# Mutational analysis of a minibinder against the ATP synthase epsilon chain

The target is the ATP synthase epsilon chain from Gammaproteobacteria.

Target sequence: MNFYLDVVSLTKTIFSGFVEKIRVSGSEGELGIYPGHAQLLSILKPGMVYIFHKKDKKEECIYISGGILEVQPSVVSILADVAIHAIDLDRSRILKTKKNAEESIKSNNTKINKDAILLQISKEIAKLRVLEVMDKFK

Starting binder sequence: SLSEDRAFRFDFPRFRVYVFLRMEDGSVRAFLFVYPRDDDDDDPRDRRRRRTLLSFSLQDAEAIEAVVEALLRRGFTKAEVREIFEEIARNL

Here is the predicted structure of the unmutated complex.
Amino acid sequence: MNFYLDVVSLTKTIFSGFVEKIRVSGSEGELGIYPGHAQLLSILKPGMVYIFHKKDKKEECIYISGGILEVQPSVVSILADVAIHAIDLDRSRILKTKKNAEESIKSNNTKINKDAILLQISKEIAKLRVLEVMDKFK
Amino acid sequence: SLSEDRAFRFDFPRFRVYVFLRMEDGSVRAFLFVYPRDDDDDDPRDRRRRRTLLSFSLQDAEAIEAVVEALLRRGFTKAEVREIFEEIARNL
């Protein structure tokens, strides 16, 4: 059985199609969404959307910076300000961005600026985790 | 005093609106995903192609005024706009 999934960023649709289930990082823990799941509106943390297809198809993973999960009978929607399919993640650029942010936190003296830099680092770590997961399915 | 992100949905006669509030750098940023509501719900992909995204900081009064004007121009009623911003305020 399956359901229709729509993953949307601020600028474009990242994924649309029928899937067998998804797993996401909710604010209170991991959420598994299956066909016929009860209606739900939930906050997602920065992390991954893990997409399960039919057994004869590759698994897919999408990084999101956080967002909204909405489960309705006809469609499941993920709305995020940033969403990047794992195939479009660039490990070299992620590591560089993380390193630059780590250097910036050493020179920054305000708490607000440090909190923003720490959030950026956590987002880069989440992207690296998505890449690690996808490497296991090659 | 928002310590974590919030999300809520409005089902108005002509629009469905999803609101996402995110704490960023000591301020709160709102993201409004605005979808038209047709009388026919059989093609959710078509509805999504016509969506509008509005994003603004809640500390920026000029941006808030601009968003209010943009919603009114799209055909939201004053009561609907008030309802959106009252719920946002309730969650701060």

All structures and binding outcomes described here come from prediction rather than measurement.

## 1. R51H

The R51H mutant is predicted to bind about as tightly as its parent, the starting design, which is retained. In a binder loop, R51 rests against target V8. Histidine keeps that contact, reaches target T11 and hydrogen-bonds to the backbone of target S9 and L10. However, the pose shifts and binder F31 leaves target L10, possibly cancelling the gain.

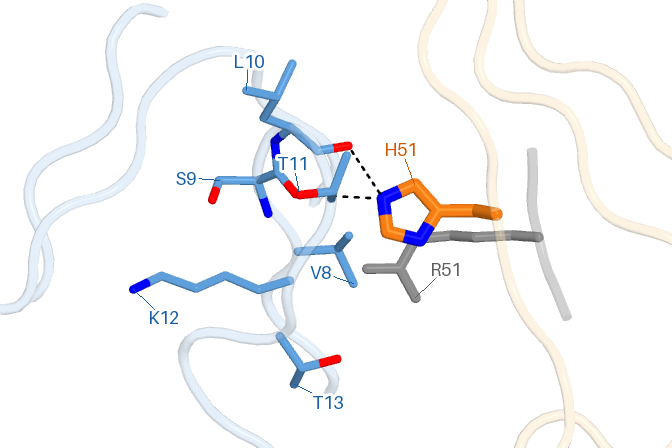
R51H beside target V8 through T13, with the old side chain gray, the new one orange and target residues blue. Throughout, dashed lines are the polar contacts of just the one model drawn; the text follows the consensus of the predictions, so the two can differ.

## 2. R6K and F33W

The binder carrying R6K and F33W matches the parent in predicted binding, and neither mutation is kept. On the binder's first strand, both arginine and lysine at position 6 only graze target I43. On the third, tryptophan extends the contact of F33 with target L79 to I68 and A80, but the broader coverage brings this pair no evident benefit.

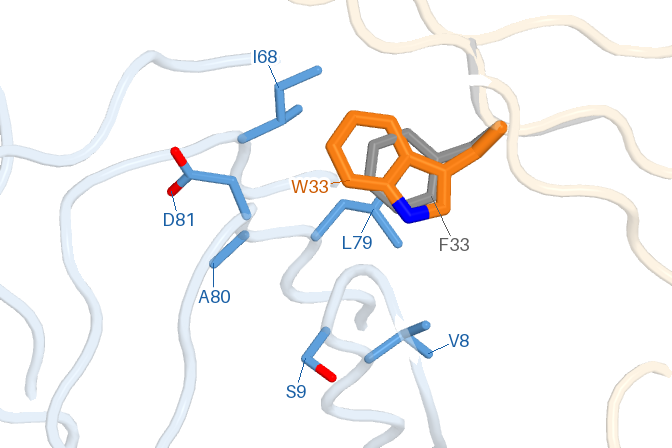
F33W near target I68, L79 and A80, with the old binder superposed on the new pose.

## 3. V19E

With V19E, predicted affinity declines sharply, and the mutation is rejected. V19, on the binder's second strand, hardly meets target I68, and the mutant has no reliable pose. The contacts explain little, although a charge in a partly buried position could disturb the binder's own fold.

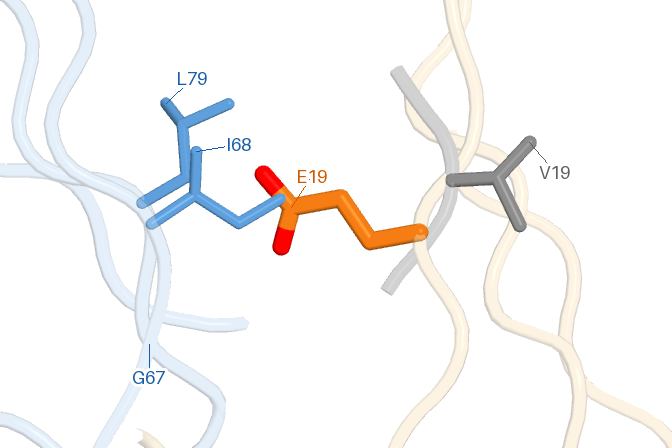
V19E near target G67, I68 and L79, with the mutant superposed on the parent's pose.

## 4. L53S

L53S is predicted to bind more tightly and becomes the parent. On the binder's fourth strand, leucine simply lies against target L10, whereas serine both touches it and hydrogen-bonds to its backbone. The pose shifts, bringing binder F33 onto target L10 and binder P44 onto target V75. A small polar side chain may allow closer seating here.

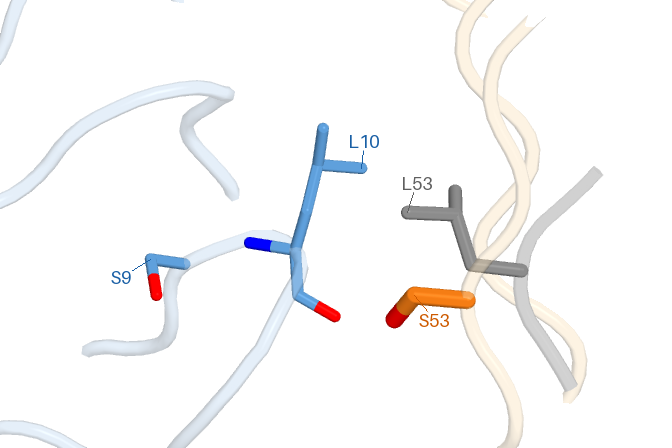
L53S beside target S9 and L10.

## 5. S53V

The binder carrying S53V is expected to underperform the parent, so serine stays. Valine still touches target L10, but the backbone hydrogen bond disappears, as does the contact between binder F33 and that leucine. Since both nonpolar residues fare worse than serine, its hydrogen bond probably matters.

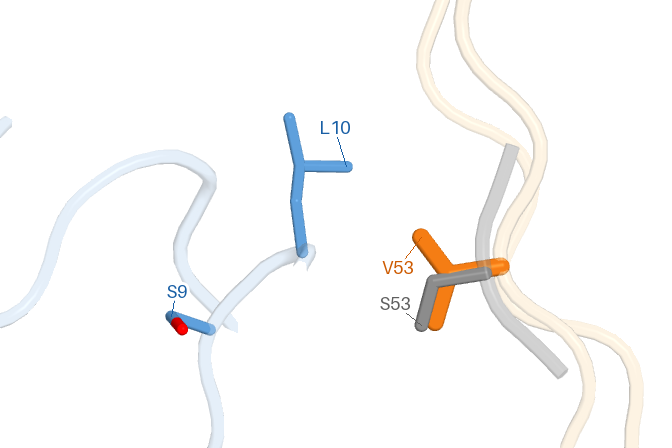
S53V beside target S9 and L10.

## 6. F31L

F31L improves predicted affinity and is carried forward. Both side chains, on the binder's third strand, contact target L10 and D81. The pose changes, however: binder L2 meets target D115 and A116, binder E4 meets target L119, and binder R22 is no longer close to the like charge of target K123. The smaller leucine may permit this adjustment.

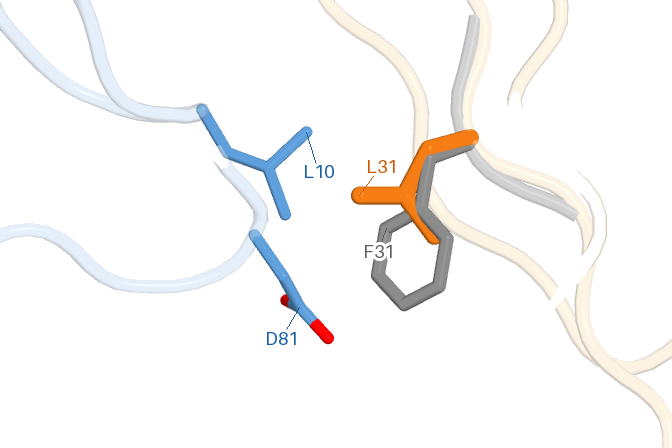
F31L with target L10 and D81, the old binder superposed on the new pose.

## 7. F20Y, R22K and F33W

The mutant combining F20Y, R22K and F33W is predicted to bind more tightly and becomes the parent. On the binder's second strand, Y20 covers target I43, G66, G67 and I68 as phenylalanine did. K22 keeps the salt bridge to target D81, but loses arginine's hydrogen bond to the target S65 backbone and lies near the positive target K123. W33 retains target L10 and L79, adds A80 and hydrogen-bonds to the S9 backbone.

As the pose shifts, binder L2 and E4 lose their recent contacts and binder E24 approaches the like charge of target D81. The tryptophan's hydrogen bond is a plausible contributor, but no mutation is isolated, and F33W brought no gain alongside R6K earlier.

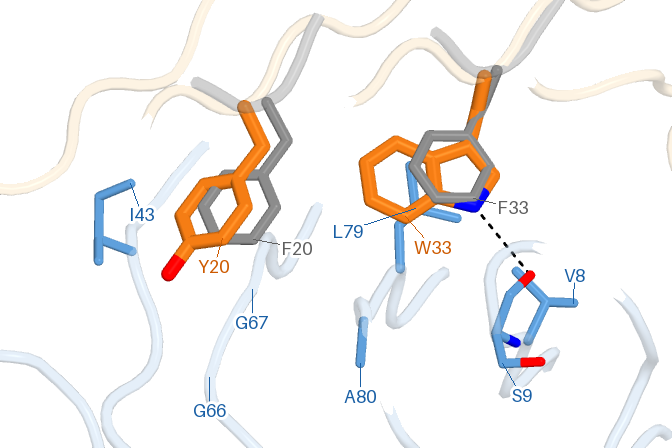
F33W and F20Y among target S9, I43, G66, G67, L79 and A80.

## 8. Y20R

The binder carrying Y20R falls far below the parent in predicted binding and is discarded. Arginine gains a salt bridge to target D81 and a hydrogen bond to the target G66 backbone, but leaves target I43. In the shifted pose, binder W33 also loses its bond to target S9. Even a further salt bridge, from binder E4 to target K123, apparently cannot replace an aromatic ring on this largely nonpolar patch.

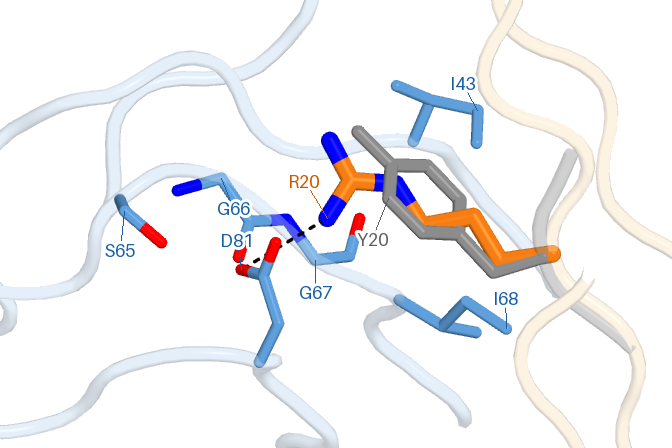
Y20R near target I43, G66, G67, I68 and D81, with the old binder superposed on the new pose.

## 9. W33N and R51M

Together, W33N and R51M cause a large decline in predicted affinity, and both are dropped. In the parent, W33 engages target S9, L10, L79 and A80, while R51 touches target V8 and hydrogen-bonds to T13. No dependable pose emerges for the mutant. Asparagine lacks the ring's broad surface and methionine lacks arginine's hydrogen-bond donors, so either could be responsible.

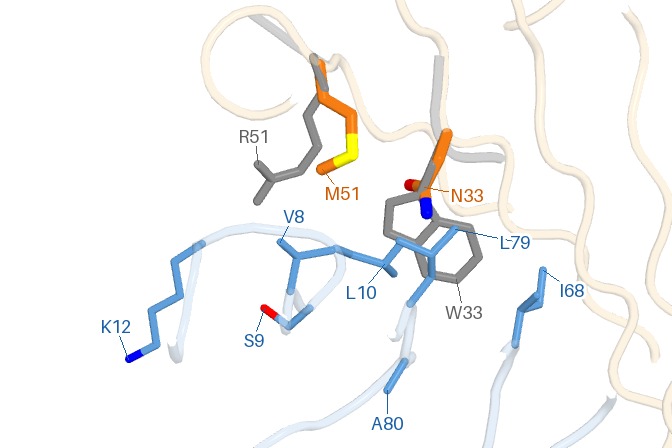
W33N and R51M near target V8, S9, L10, L79 and A80, with the mutant superposed on the parent's pose.

## 10. P44V and A89E

The P44V and A89E mutant is predicted to bind more tightly, and both mutations pass into the parent. In the binder's first helix, P44 only brushes target S74 and V75, whereas valine settles against V75. Position 89, in the third helix, makes no consistent target contact as either residue. The nonpolar contact is the more obvious explanation, though an indirect effect of A89E cannot be excluded.

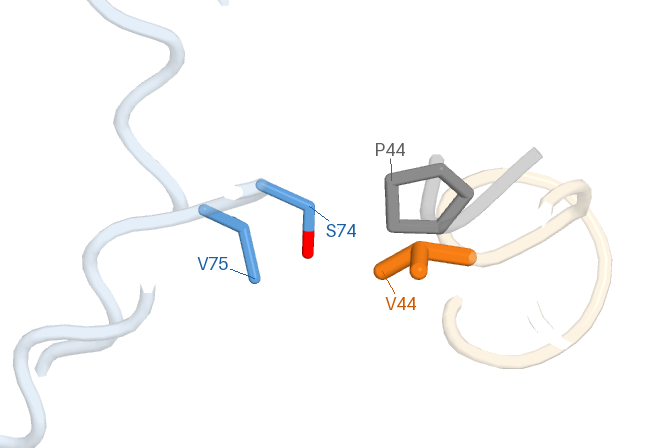
P44V beside target S74 and V75.

## 11. Y20Q

The binder carrying Y20Q is expected to underperform the parent, so tyrosine remains. Glutamine keeps target G67 and I68 but loses I43, and binder W33 again loses its bond to the target S9 backbone. Both losses also accompany Y20R, suggesting that a ring here covers the patch and helps position the neighbouring strand.

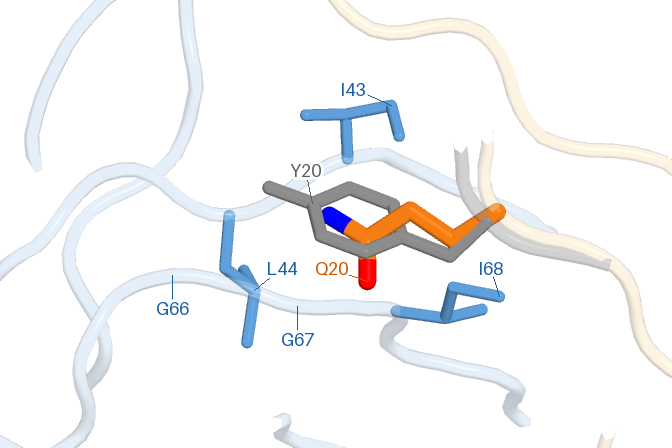
Y20Q near target I43, G66, G67 and I68.

## 12. Y18N and L31Y

Predicted affinity drops steeply with Y18N and L31Y, and neither is kept. On the binder's second strand, N18 preserves the hydrogen bond to target E70 and the contact with L79, but otherwise leans on I68 in place of E70. Y31 touches target L10 and D81 as leucine did. Binder W33 loses its bond to target S9, despite gains elsewhere such as a salt bridge from binder R51 to target D6. Lost aromatic surface at 18 or restored bulk at 31 could be the cause.

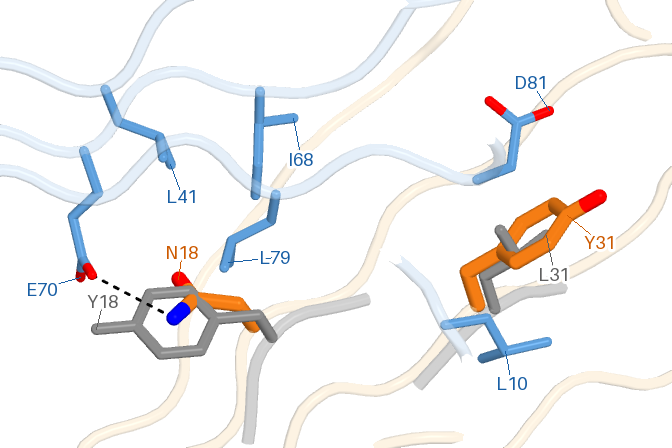
Y18N and L31Y among target L10, I68, E70, L79 and D81.

## 13. V19A

V19A is predicted to be indistinguishable from the parent and is not adopted. Alanine, like valine, scarcely reaches target I68. This tolerance suggests that the V19E result reflects the introduction of glutamate more than the loss of valine.

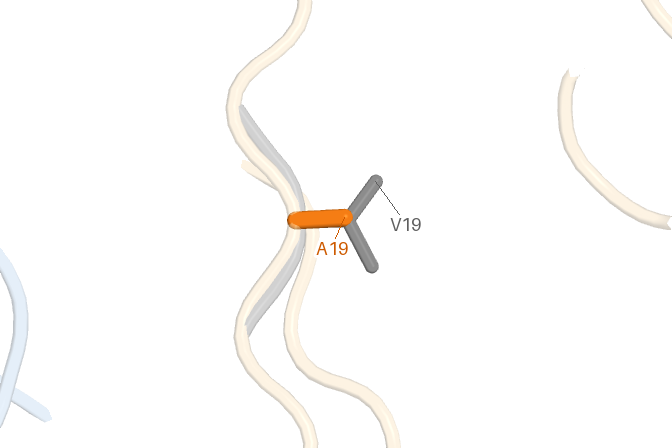
V19A, with no target residue close enough to be drawn.

## 14. A7S, L31H and R48V

The binder carrying A7S, L31H and R48V is predicted to underperform the parent by a wide margin and is rejected. S7, on the first strand, still meets target I43 and I68, and H31 still meets target L10 and D81, though both add polarity beside nonpolar groups. In the first helix, R48V removes a salt bridge to target D6, a hydrogen bond to S77 and contact with V75, leaving only a touch on D6. Binder R51 takes up a salt bridge to D6, while binder Y20 leaves target I43. R48V is the most conspicuous suspect, but its effect is not isolated.

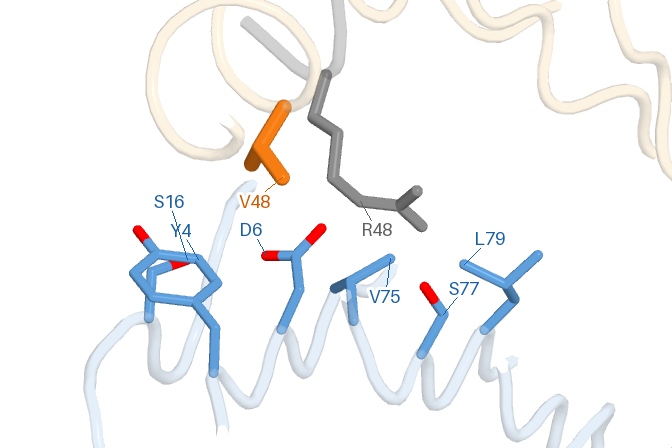
R48V near target Y4, D6, V75 and S77.

## 15. R9K

With R9K, predicted affinity does not depart from that of the parent, which is retained. Lysine, on the binder's first strand, preserves the salt bridge to target E70 and also lies against it. Either positive side chain seems adequate.

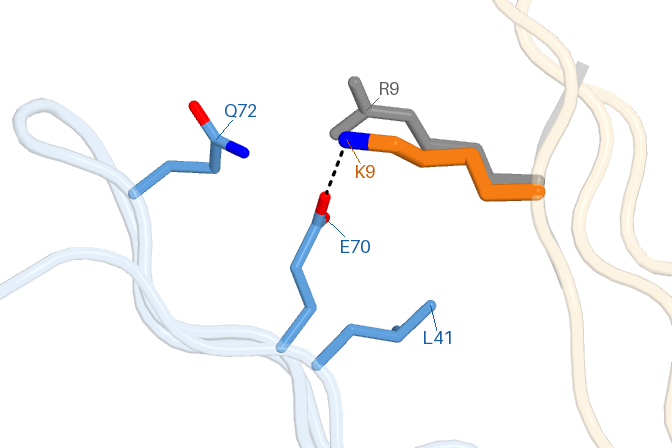
R9K near target L41, E70 and Q72.

## 16. D5N

D5N is predicted to bind about as tightly as the parent and is set aside. The contact of this binder loop residue with target I43 becomes marginal, suggesting that neither the contact nor the charge contributes much.

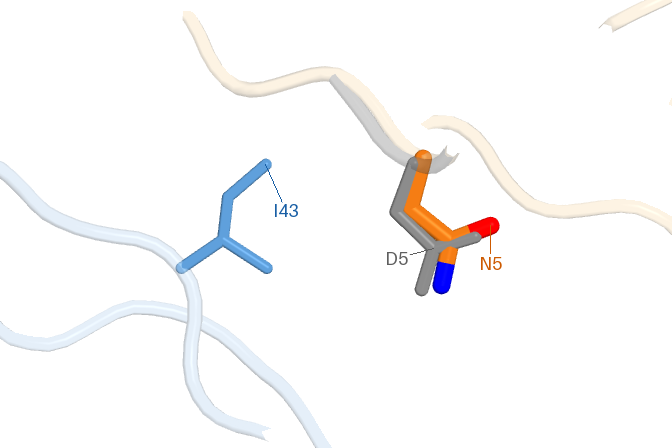
D5N beside target I43.

## 17. K22H

The binder carrying K22H matches the parent in predicted binding, and lysine stays. Histidine gives up the salt bridge to target D81 but also removes the like-charge pairing with target K123, effects that may offset each other. Binder Y20 also loses target I43, so that contact alone is unlikely to explain the results at position 20.

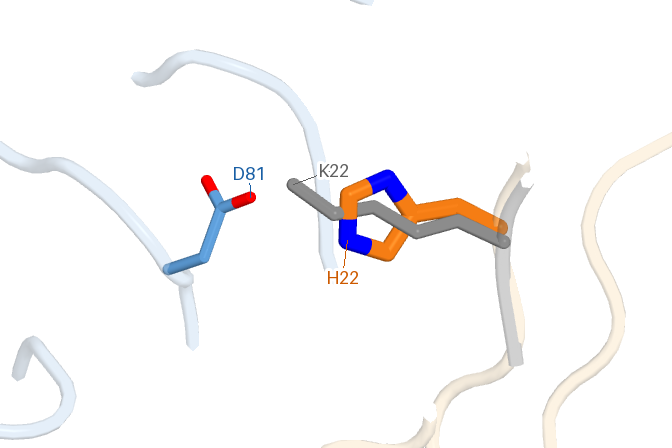
K22H beside target D81.

## 18. S3T and F76L

S3T and F76L together leave predicted affinity essentially unchanged and are not kept. Both sit in binder loops without persistent target contact before or after mutation, consistent with the neutral result.

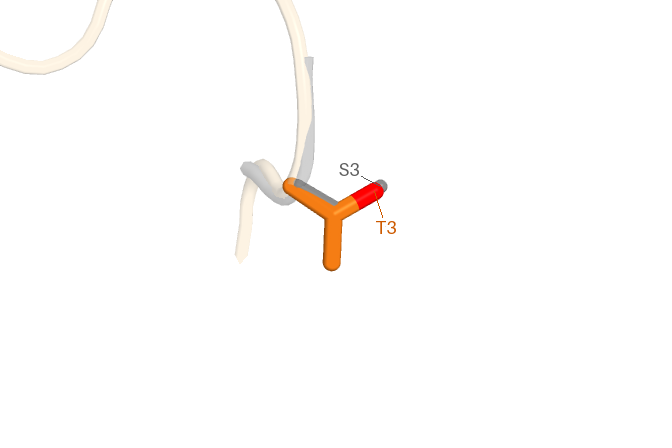
S3T, with no target residue close enough to be drawn.

## The final design and what the target favors

The best design is mutant 10, which carries F20Y, R22K, L31 in place of phenylalanine (F31L), F33W, P44V, L53S and A89E. It has a confidently modelled interface and is predicted to bind far better than the starting design.

Final binder sequence: SLSEDRAFRFDFPRFRVYVYLKMEDGSVRALLWVYPRDDDDDDVRDRRRRRTSLSFSLQDAEAIEAVVEALLRRGFTKAEVREIFEEIERNL

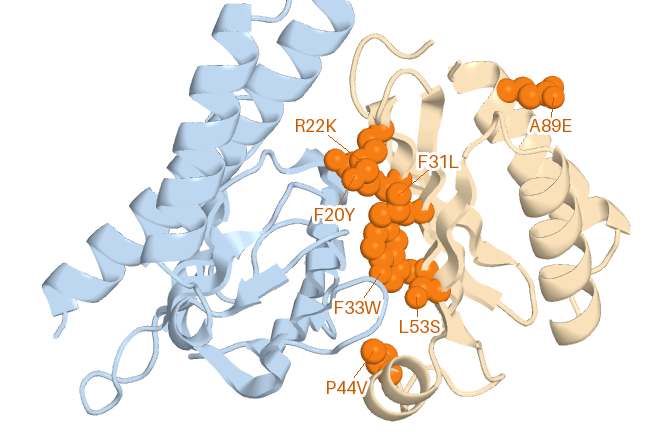
The final complex, with the target pale blue, the binder pale orange and side chains that differ from the start as orange spheres.

The predictions favor a binder sheet that covers the target's nonpolar I43, I68, L79 and L10. The clearest single-position preferences are an aromatic ring at binder position 20, leucine over phenylalanine at 31, and serine at 53, where it bonds to the target L10 backbone. Binder Y18 against target E70 and L79, W33 bonding to target S9, and V44 against target V75 also appear favorable, although they were only tested in combinations.

Around this core, the favored designs pair a positive residue at binder position 9 with target E70 and keep binder R48 at target D6 and S77. Binder positions 5, 22 and 51 tolerate some substitution. The predictions argue against glutamate at 19, arginine or glutamine at 20, and leucine or valine at 53. Added hydrogen bonds and salt bridges offer little expected benefit when they come at the cost of the central nonpolar fit.